Q: How can a binder cover a helical surface where greasy side chains sit among lysines and carboxylates, without burying an unpaired charge? The site belongs to a zinc ribbon domain-containing protein from Oscillospiraceae, and the binder is an 84-residue miniprotein.

Target: MNFFEELTVKVKKGAKTAVKASGDVANFTKNKMLLADLKDQIREKEMKIGHIVYCKSKEIECEYDGEDIEILCGEIESLKGKIADVELEINEFKNAKICENCGAASNKNNDYCPKCGHKF

Starting binder: GRRDERRRELAEELTDLLARLIEAARRYARENSGDSEESDRRYERRAERLTEKFQEYVERVVREDEEPLSPNEIIVRFLDKNLN

Predicted structure:
């Protein structure tokens, strides 16, 4: 089994190993994947709007018949709001320092990790 | 030798850590998505793309043996670079 197949299996079934995963790093991963997904959703809705406008311009049948441009725009604005919240969380994590021992995010002013006590 | 064994251990740690993090993110998405089937497909495609980029990244990090970064820090850098 090659590396890609092994990783895919672990992703689908979850890892069993005792590798230490920081809760702060897990939250960062969740937020980065969520951010990317929200951006994908916006791009898809923008593509639909563009296609609807194109079809109207050419007076041809639209693949997205029944979709409303105003509704799509409202959904995009909602998604942008969610992106702003997620970006704030990501920025807070990136402005922290990461404990070498346990992976916890720490205030850059701390001399010791607040979770495990490891000296920075 | 000992360098090869250390490099293999690092690659295994990175692989296991990434797999756990991706699964946790997918679980969160399933619990918080109104259309969990479509969301799962989007997350699966993204996981596959990350896996492809991760193999190249791990091979470079393991081969170079240059930075004294923890597995968590290595993963954070990878995710930050590849999920924008």
């Amino acid at each position: 089994m090659n590396f890609f197949e092994e990783l895919t299996v672990k992703v689908k079934k979850g890892a069993k190993t005792a590798v230490k995963a920081s809760g702060d790093v897990a939250n960062f991963t969740k937020n980065k994947m969520l951010l990317a997904d929200l951006k994908d959703q916006i791009r898809e809705k923008e593509m639909k709007i563009g296609h609807i406008v194109y079809c109207k311009s050419k007076e041809i049948e639209c693949e997205y018949d029944g979709e409303d441009i105003e509704i799509l725009c409202g959904e995009i604005e909602s998604l942008k709001g969610k992106i702003a919240d997620v970006e704030l969380e990501i920025n807070e994590f990136k402005n922290a320092k990461i404990c070498e021992n346990c992976g916890a995010a720490s205030n850059k002013n701390n001399d010791y990790c607040p979770k495990c006590g490891h000296k920075f | 030798g000992r360098r090869d064994e250390r490099r293999r251990e690092l690659a295994e740690e990175l692989t296991d850590l990434l797999a756990r993090l991706i699964e946790a993110a997918r679980r969160y998405a399933r619990e918080n998505s109104g259309d969990s089937e479509e969301s799962d497909r989007r997350y699966e495609r993204r996981a596959e793309r990350l896996t492809e980029k991760f193999q190249e990244y791990v091979e470079r990090v393991v081969r170079e043996d240059e930075e004294p970064l923890s597995p968590n820090e290595i993963i954070v850098r990878f995710l930050d670079k590849n999920l924008n």

A: It needs nonpolar surfaces that fit, with polar partners around their edges. All structures and outcomes here come from computation, not measurement. Each candidate changes binder residues in the reference, the best design so far.

Q: What is the net effect of p.Ala19Tyr + p.Arg20Tyr + p.Leu83Trp? In helix 1, Ala19 touches target Val11 and Arg20 hydrogen-bonds to target Val19's backbone. Loop residue Leu83 meets target Lys32 and Met33.

A: A large predicted loss, with no reliable pose. Three bulky aromatics may crowd the interface.

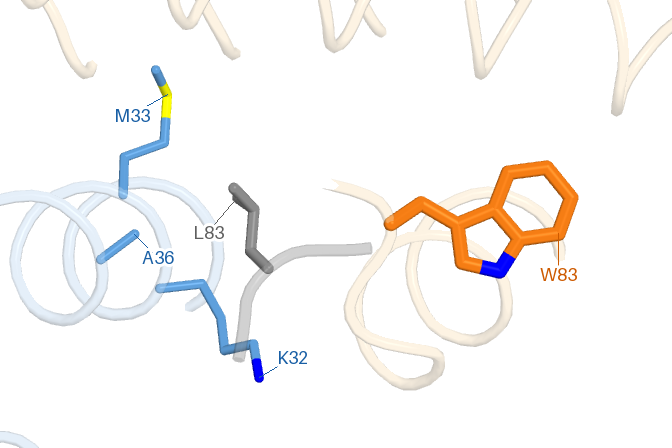
p.Leu83Trp overlaid on the reference pose near target Lys32 and Met33, with the old side chain gray, the new orange and target residues blue. In every panel, a dashed line is a polar contact in that particular model; the text follows the consensus of the predictions, so the two can differ.

Q: Rate p.Leu17Met + p.Tyr28Phe + p.Thr51Asp + p.Asn72Gln for affinity. Leu17 touches target Val19 and Ala21, and Tyr28 target Lys30. Thr51, in helix 2, has no steady partner. Asn72, in helix 3, hydrogen-bonds to target Lys20's backbone and touches target Val25 and Gly103.

A: Positive, by prediction, so this becomes the reference. Gln72 hydrogen-bonds to target Ser22, through both backbone and side chain, and lies against target Ala21 and Val25. Met17 keeps target Ala21, Phe28 keeps target Lys30, and Asp51 reaches target Phe3, although binder Asp16 and Arg20 lose hydrogen bonds. Glutamine's longer reach may help, but no change is isolated.

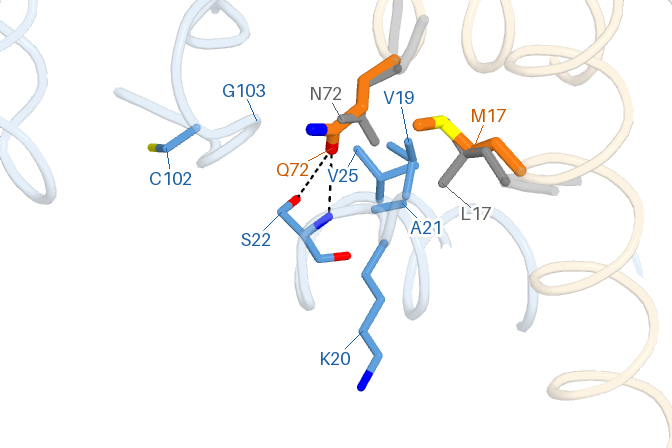
p.Asn72Gln and p.Leu17Met near target Val19, Ala21, Ser22 and Val25.

Q: Is p.Glu9Arg + p.Arg20Glu + p.Leu83Val a gain-of-affinity combination? Glu9, in helix 1, has no steady partner, and Arg20 now touches target Ala18. Leu83 contacts target Lys32 and Met33, with a backbone hydrogen bond to the lysine.

A: No, predicted affinity is about unchanged, and the reference stays. Arg9 finds no partner and Glu20 only grazes target Val19. Val83 preserves leucine's contacts, so a smaller hydrophobe seems sufficient.

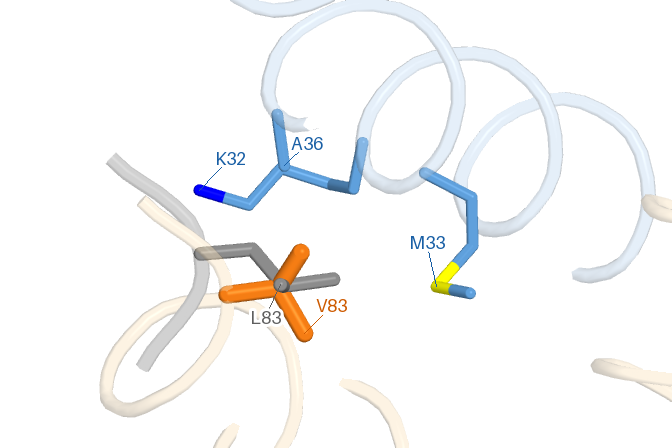
p.Leu83Val beside target Lys32, Met33 and Ala36.

Q: What is the net effect of p.Leu21Ile + p.Arg42Ser + p.Val76Phe? Leu21, in helix 1, rests on target Ala21, Val25, Ala26 and Thr29. Arg42, in helix 2, forms a salt bridge with target Asp37. Val76, in helix 3, nestles against target Val25, Phe28 and Phe93.

A: A large computed loss, with no dependable placement. Serine cannot supply the salt bridge, and the reshaped hydrophobes may fit poorly.

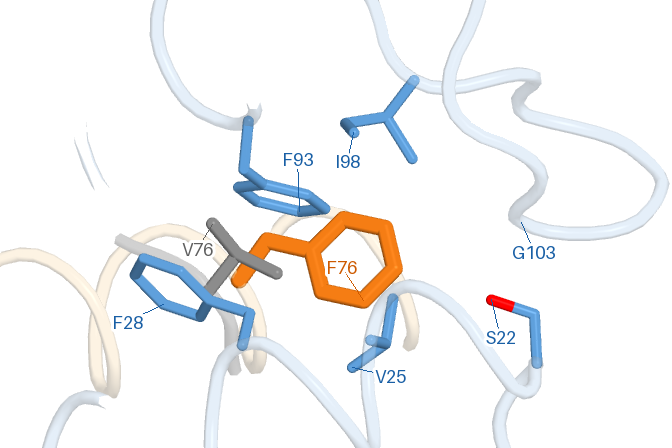
p.Val76Phe overlaid on the reference pose near target Val25, Phe28 and Phe93.

Q: Rate p.Phe28Leu + p.Arg42Leu + p.Val76Met + p.Asn84Glu. Binder Phe28 leans on target Lys30, Arg42 pairs with target Asp37, and Val76 occupies its hydrophobic patch. Terminal Asn84 brushes target Lys32 and Lys39.

A: Strongly negative in the prediction, and the pose is uncertain. Glutamate could suit those lysines, but leucine forfeits the salt bridge and methionine may be too long for valine's place.

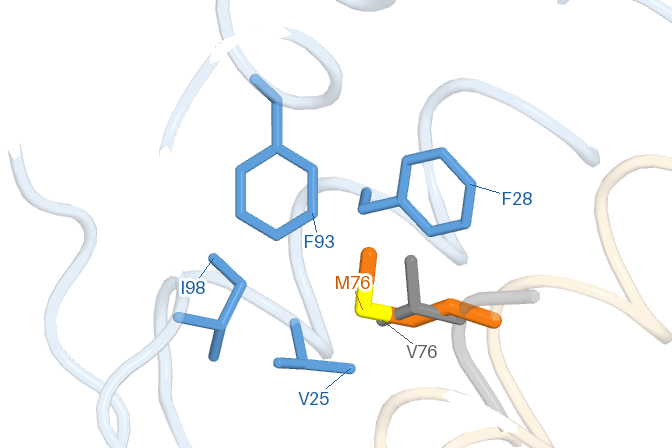
p.Val76Met near target Val25, Phe28, Phe93 and Ile98.

Q: Does p.Leu21Met + p.Arg42Glu + p.Leu83Val gain affinity? Leu21 spans target Ala21 to Thr29, Arg42 meets target Asp37 and Gln41, and Leu83 covers target Lys32 and Met33.

A: No, predicted affinity falls sharply, and the binder sits differently. Met21 retains only target Thr29, Glu42 has no steady partner, and Val83 lacks the backbone hydrogen bond. Since Val83 was tolerated earlier, poorer packing at 21 or repulsion between Glu42 and target Asp37 is likelier to blame.

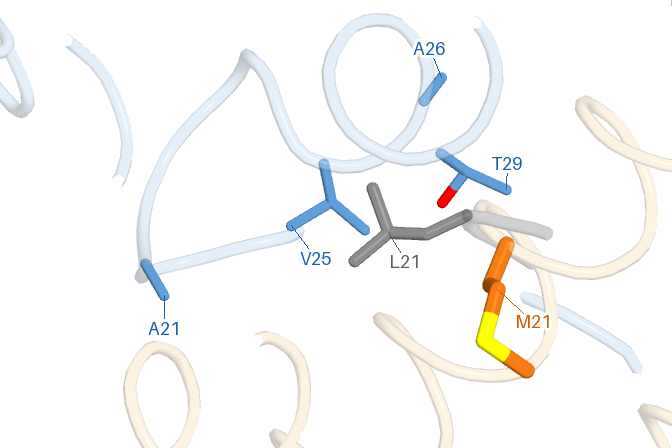
p.Leu21Met near target Ala21, Val25, Ala26 and Thr29.

Q: What is the net effect of p.Val76Leu + p.Leu79Tyr + p.Asp80Trp, all in helix 3? Val76 and Leu79 share target Phe28, Leu79 also touches target Thr29, and Asp80 bridges target Lys32 and Lys94.

A: A large predicted loss, without a trustworthy pose. Every side chain grows and the lysines lose their counter-charge, so crowding and electrostatics could both contribute.

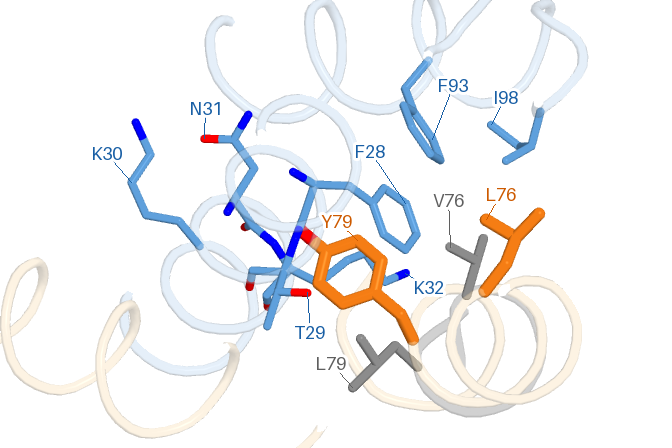
p.Leu79Tyr and p.Val76Leu overlaid on the reference pose near target Phe28, Thr29 and Phe93.

Q: Rate p.Glu23Ser + p.Glu44Asp + p.Leu50Asp + p.Asp80Glu. Glu23, in helix 1, touches target Phe4. In helix 2, binder Glu44 skims target Asn2 and Leu50 target Met33. Asp80 pairs with both lysines.

A: Strongly negative as modelled, with no settled pose. Glu80 keeps the charge but alters its reach. Alternatively, Asp50 may put charge in greasy surroundings, and both new aspartates may weaken their helix.

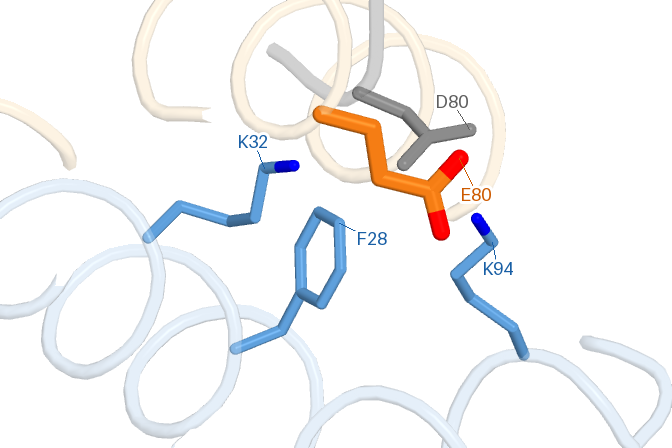
p.Asp80Glu overlaid on the reference pose near target Phe28, Lys32 and Lys94.

Q: Is p.Glu13Ile + p.Arg20Lys + p.Arg42Gln + p.Leu79His a gain in affinity? Glu13, in helix 1, touches target Val19, Arg20 target Ala18, Arg42 target Asp37, and Leu79 target Phe28 and Thr29.

A: No, expected affinity drops steeply and no reliable pose emerges. Neutral glutamine cannot form the salt bridge, and polar histidine may replace leucine's packing poorly.

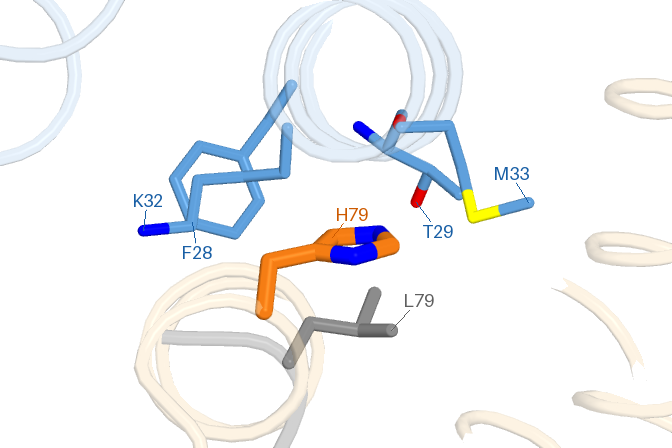
p.Leu79His overlaid on the reference pose near target Phe28 and Thr29.

Q: What is the net effect of p.Ala19Ser + p.Tyr43Glu + p.Arg46Lys? Ala19 now touches target Leu7. In helix 2, Tyr43 lies on target Met33 and Asp37, while Arg46 pairs with target Asp40, touches target Met33 and hydrogen-bonds to target Ala36's backbone.

A: A large predicted loss, leaving the placement uncertain. Glu43 would trade an aromatic cover for an acid beside target Asp37, and lysine offers fewer hydrogen-bonding options than arginine.

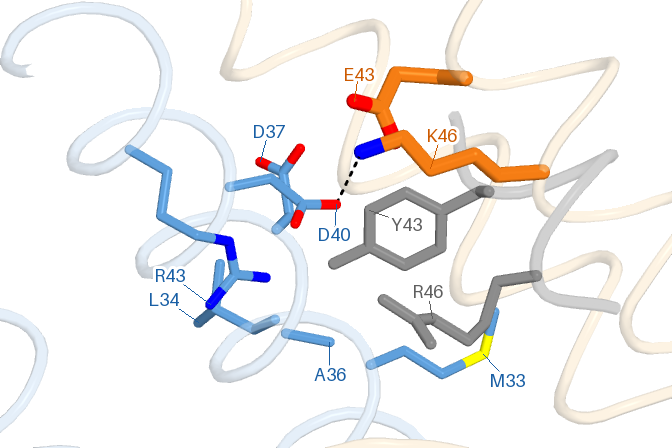
p.Arg46Lys and p.Tyr43Glu near target Met33, Ala36, Asp37 and Asp40.

Q: Rate p.Glu9Arg + p.Glu73Gln + p.Leu83Val. Glu9 has no steady partner, and Leu83 meets target Lys32 and Met33. Glu73, in helix 3, touches target Ile98 close to target Glu100.

A: Positive, the prediction says, and all three carry into the new reference. Gln73 hydrogen-bonds to target Ile98's backbone and rests against target Glu100. Arg9 stays unengaged, Val83 keeps the old contacts, and binder Arg49 gains a salt bridge to target Asp40. The other two changes brought no gain alongside p.Arg20Glu, so swapping a repelled acid for an amide is the likeliest explanation, though it is never tested alone.

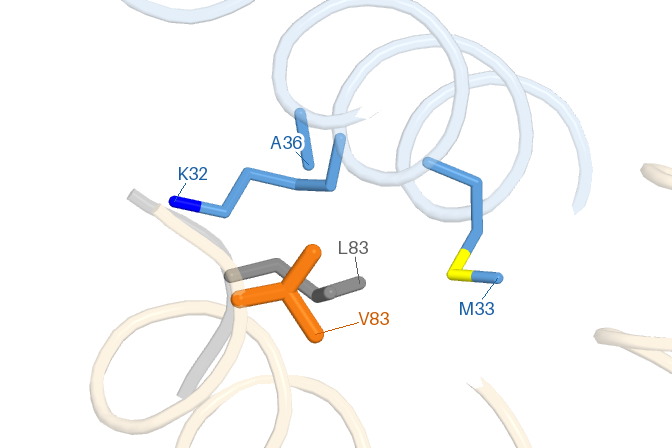
p.Leu83Val near target Lys32, Met33 and Ala36.

Q: Does p.Ile22Leu + p.Arg42Glu + p.Phe54Tyr gain affinity? Ile22, in helix 1, touches target Phe4, Arg42 pairs with target Asp37, and Phe54, in helix 2, has no steady partner.

A: No, computed affinity is far lower, with no credible pose. Charge reversal opposite target Asp37 is again a suspect, though the subtler changes could disturb the binder's own packing.

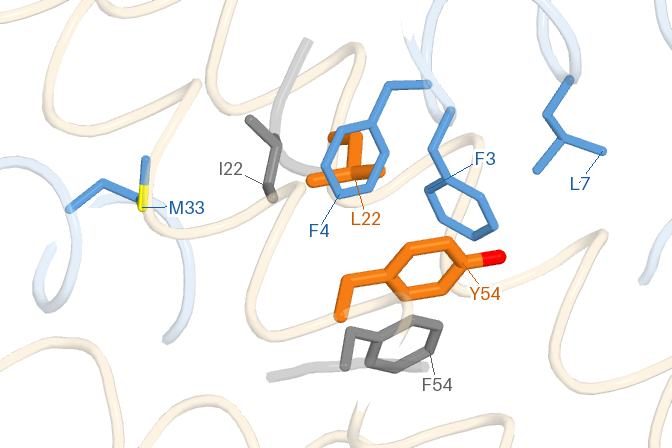
p.Ile22Leu and p.Phe54Tyr overlaid on the reference pose near target Phe3, Phe4 and Leu7.

Q: What is the net effect of p.Tyr43Leu + p.Leu50Ile + p.Asp80Pro? Tyr43 covers target Met33 and Asp37, Leu50 grazes that methionine, and Asp80 bridges target Lys32 and Lys94.

A: A large modelled loss, and the pose is unresolved. Proline removes the charge and probably distorts helix 3, while leucine offers less surface than tyrosine.

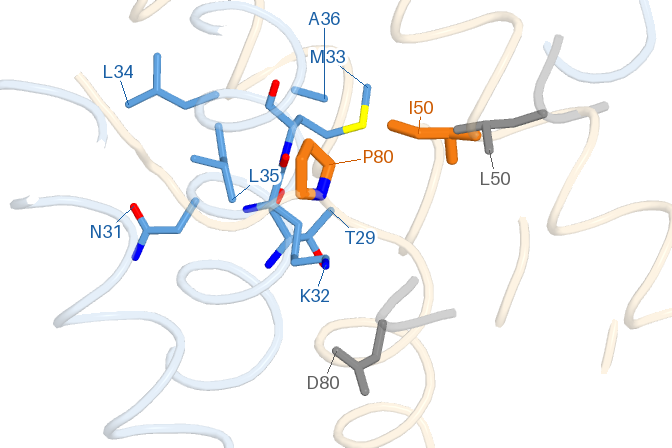
p.Asp80Pro and p.Leu50Ile overlaid on the reference pose near target Thr29, Lys32 and Met33.

Q: Rate p.Met17Ile + p.Ala19Ser + p.Arg20His + p.Gln55Trp. Met17 touches target Ala21, and Ala19 now meets target Phe4. Arg20 skims target Val11, and Gln55, in helix 2, target Phe3.

A: Negative, a plain predicted loss. Ile17 touches target Val19 instead, and the other three have no steady partners. Binder Arg49 loses its salt bridge and Gln72 a hydrogen bond to target Ser22, suggesting that peripheral changes can loosen contacts elsewhere.

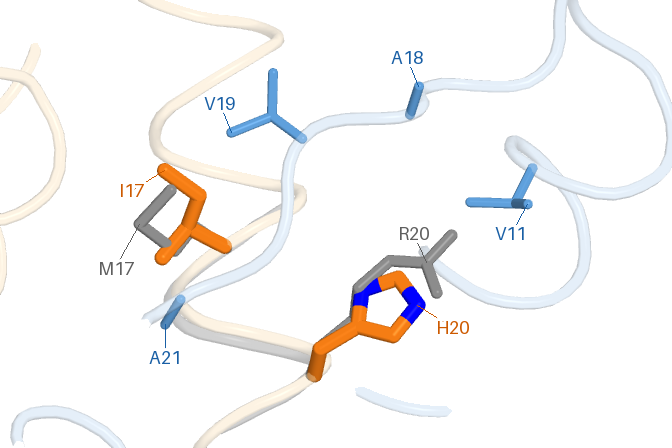
p.Met17Ile and p.Arg20His near target Val11, Ala18, Val19 and Ala21.

Q: Is p.Glu38Tyr + p.Ala47Glu + p.Leu79Gln a gain in affinity? In helix 2, Glu38 sits near the like-charged target Glu44, and Ala47 touches target Phe4. Leu79 rests on target Phe28 and Thr29.

A: No, predicted affinity falls far, with no dependable pose. Any relief of repulsion at 38 is probably outweighed by polar groups at hydrophobic contacts.

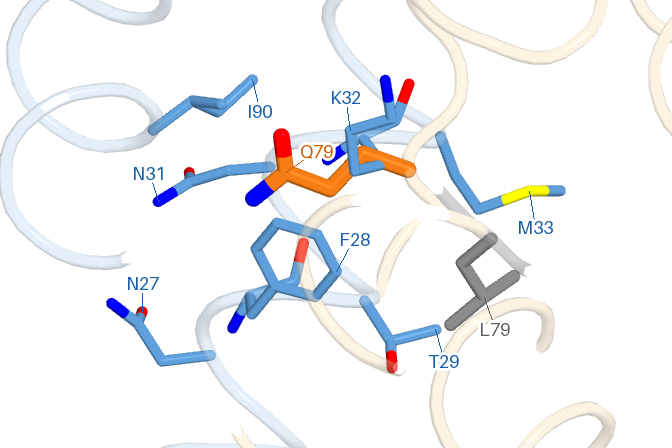
p.Leu79Gln overlaid on the reference pose near target Phe28 and Thr29.

Q: What is the net effect of p.Phe28Leu + p.Leu50Gly + p.Leu79Tyr? Binder Phe28 touches target Lys30, Leu50 brushes target Met33, and Leu79 meets target Phe28 and Thr29.

A: A large expected loss, without a convincing pose. Glycine may destabilize helix 2, and tyrosine may overfill leucine's space.

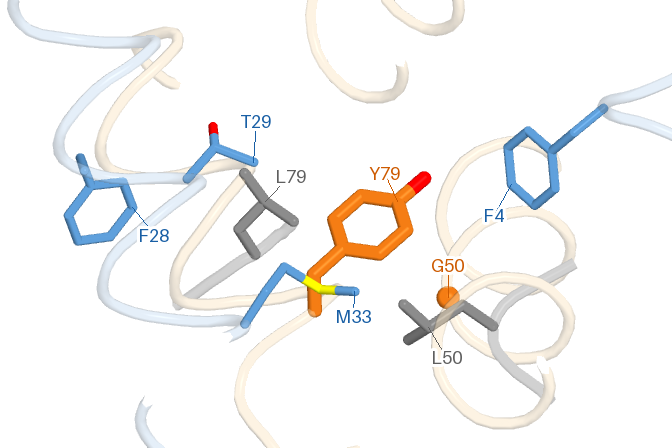
p.Leu79Tyr and p.Leu50Gly overlaid on the reference pose near target Phe4, Phe28, Thr29 and Met33.

Q: Rate p.Ala47Pro + p.Leu50Phe + p.Val76Ile. Ala47 touches target Phe4, Leu50 skims target Met33, and Val76 contacts target Val25, Phe28 and Phe93.

A: Strongly negative by prediction, with the placement in doubt. Proline could kink helix 2, so the result says little about isoleucine's extra carbon.

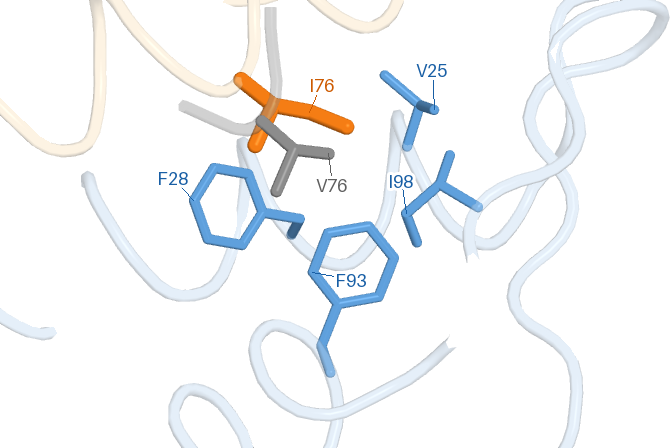
p.Val76Ile near target Val25, Phe28, Phe93 and Ile98.

Q: Which design is best overall?

A: The reference carrying p.Glu9Arg + p.Leu17Met + p.Tyr28Phe + p.Thr51Asp + p.Asn72Gln + p.Glu73Gln + p.Leu83Val. It is predicted to bind far better than the start, with a confidently modelled interface.

Best design: GRRDERRRRLAEELTDMLARLIEAARRFARENSGDSEESDRRYERRAERLDEKFQEYVERVVREDEEPLSPQQIIVRFLDKNVN

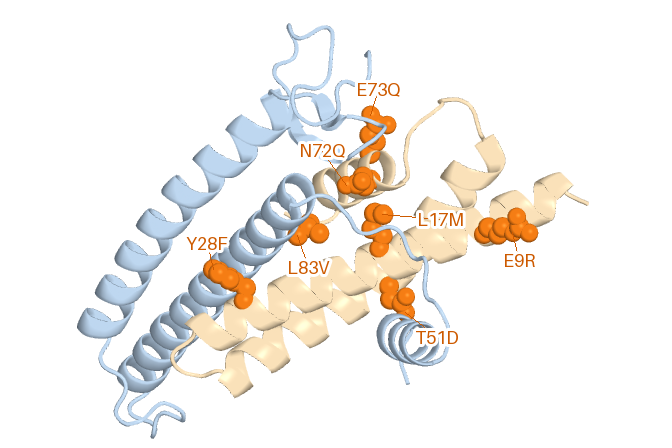
The whole complex, with the target pale blue, the binder pale orange and side chains differing from the start as orange spheres.

Q: What does this target want from a binder?

A: The predictions favor a closely fitted hydrophobic center: binder Leu21, Val76 and Leu79 against target Val25, Phe28, Thr29 and Phe93. Aromatic Tyr43 and compact Val83 cover target Met33, while Ile22 and small Ala47 meet target Phe4.

Around that center they favor complementary charges, with binder Arg42 facing target Asp37, Arg46 and Arg49 facing target Asp40, and Asp80 between target Lys32 and Lys94. Neutral amides suit binder positions 72 and 73, hydrogen-bonding to target Ser22 and Ile98.

They disfavor added bulk at 76, polar or aromatic replacements at 79, losing the charge at 42 or 80, and proline or glycine within helices. Because the changes come in groups, each of these preferences remains an inference.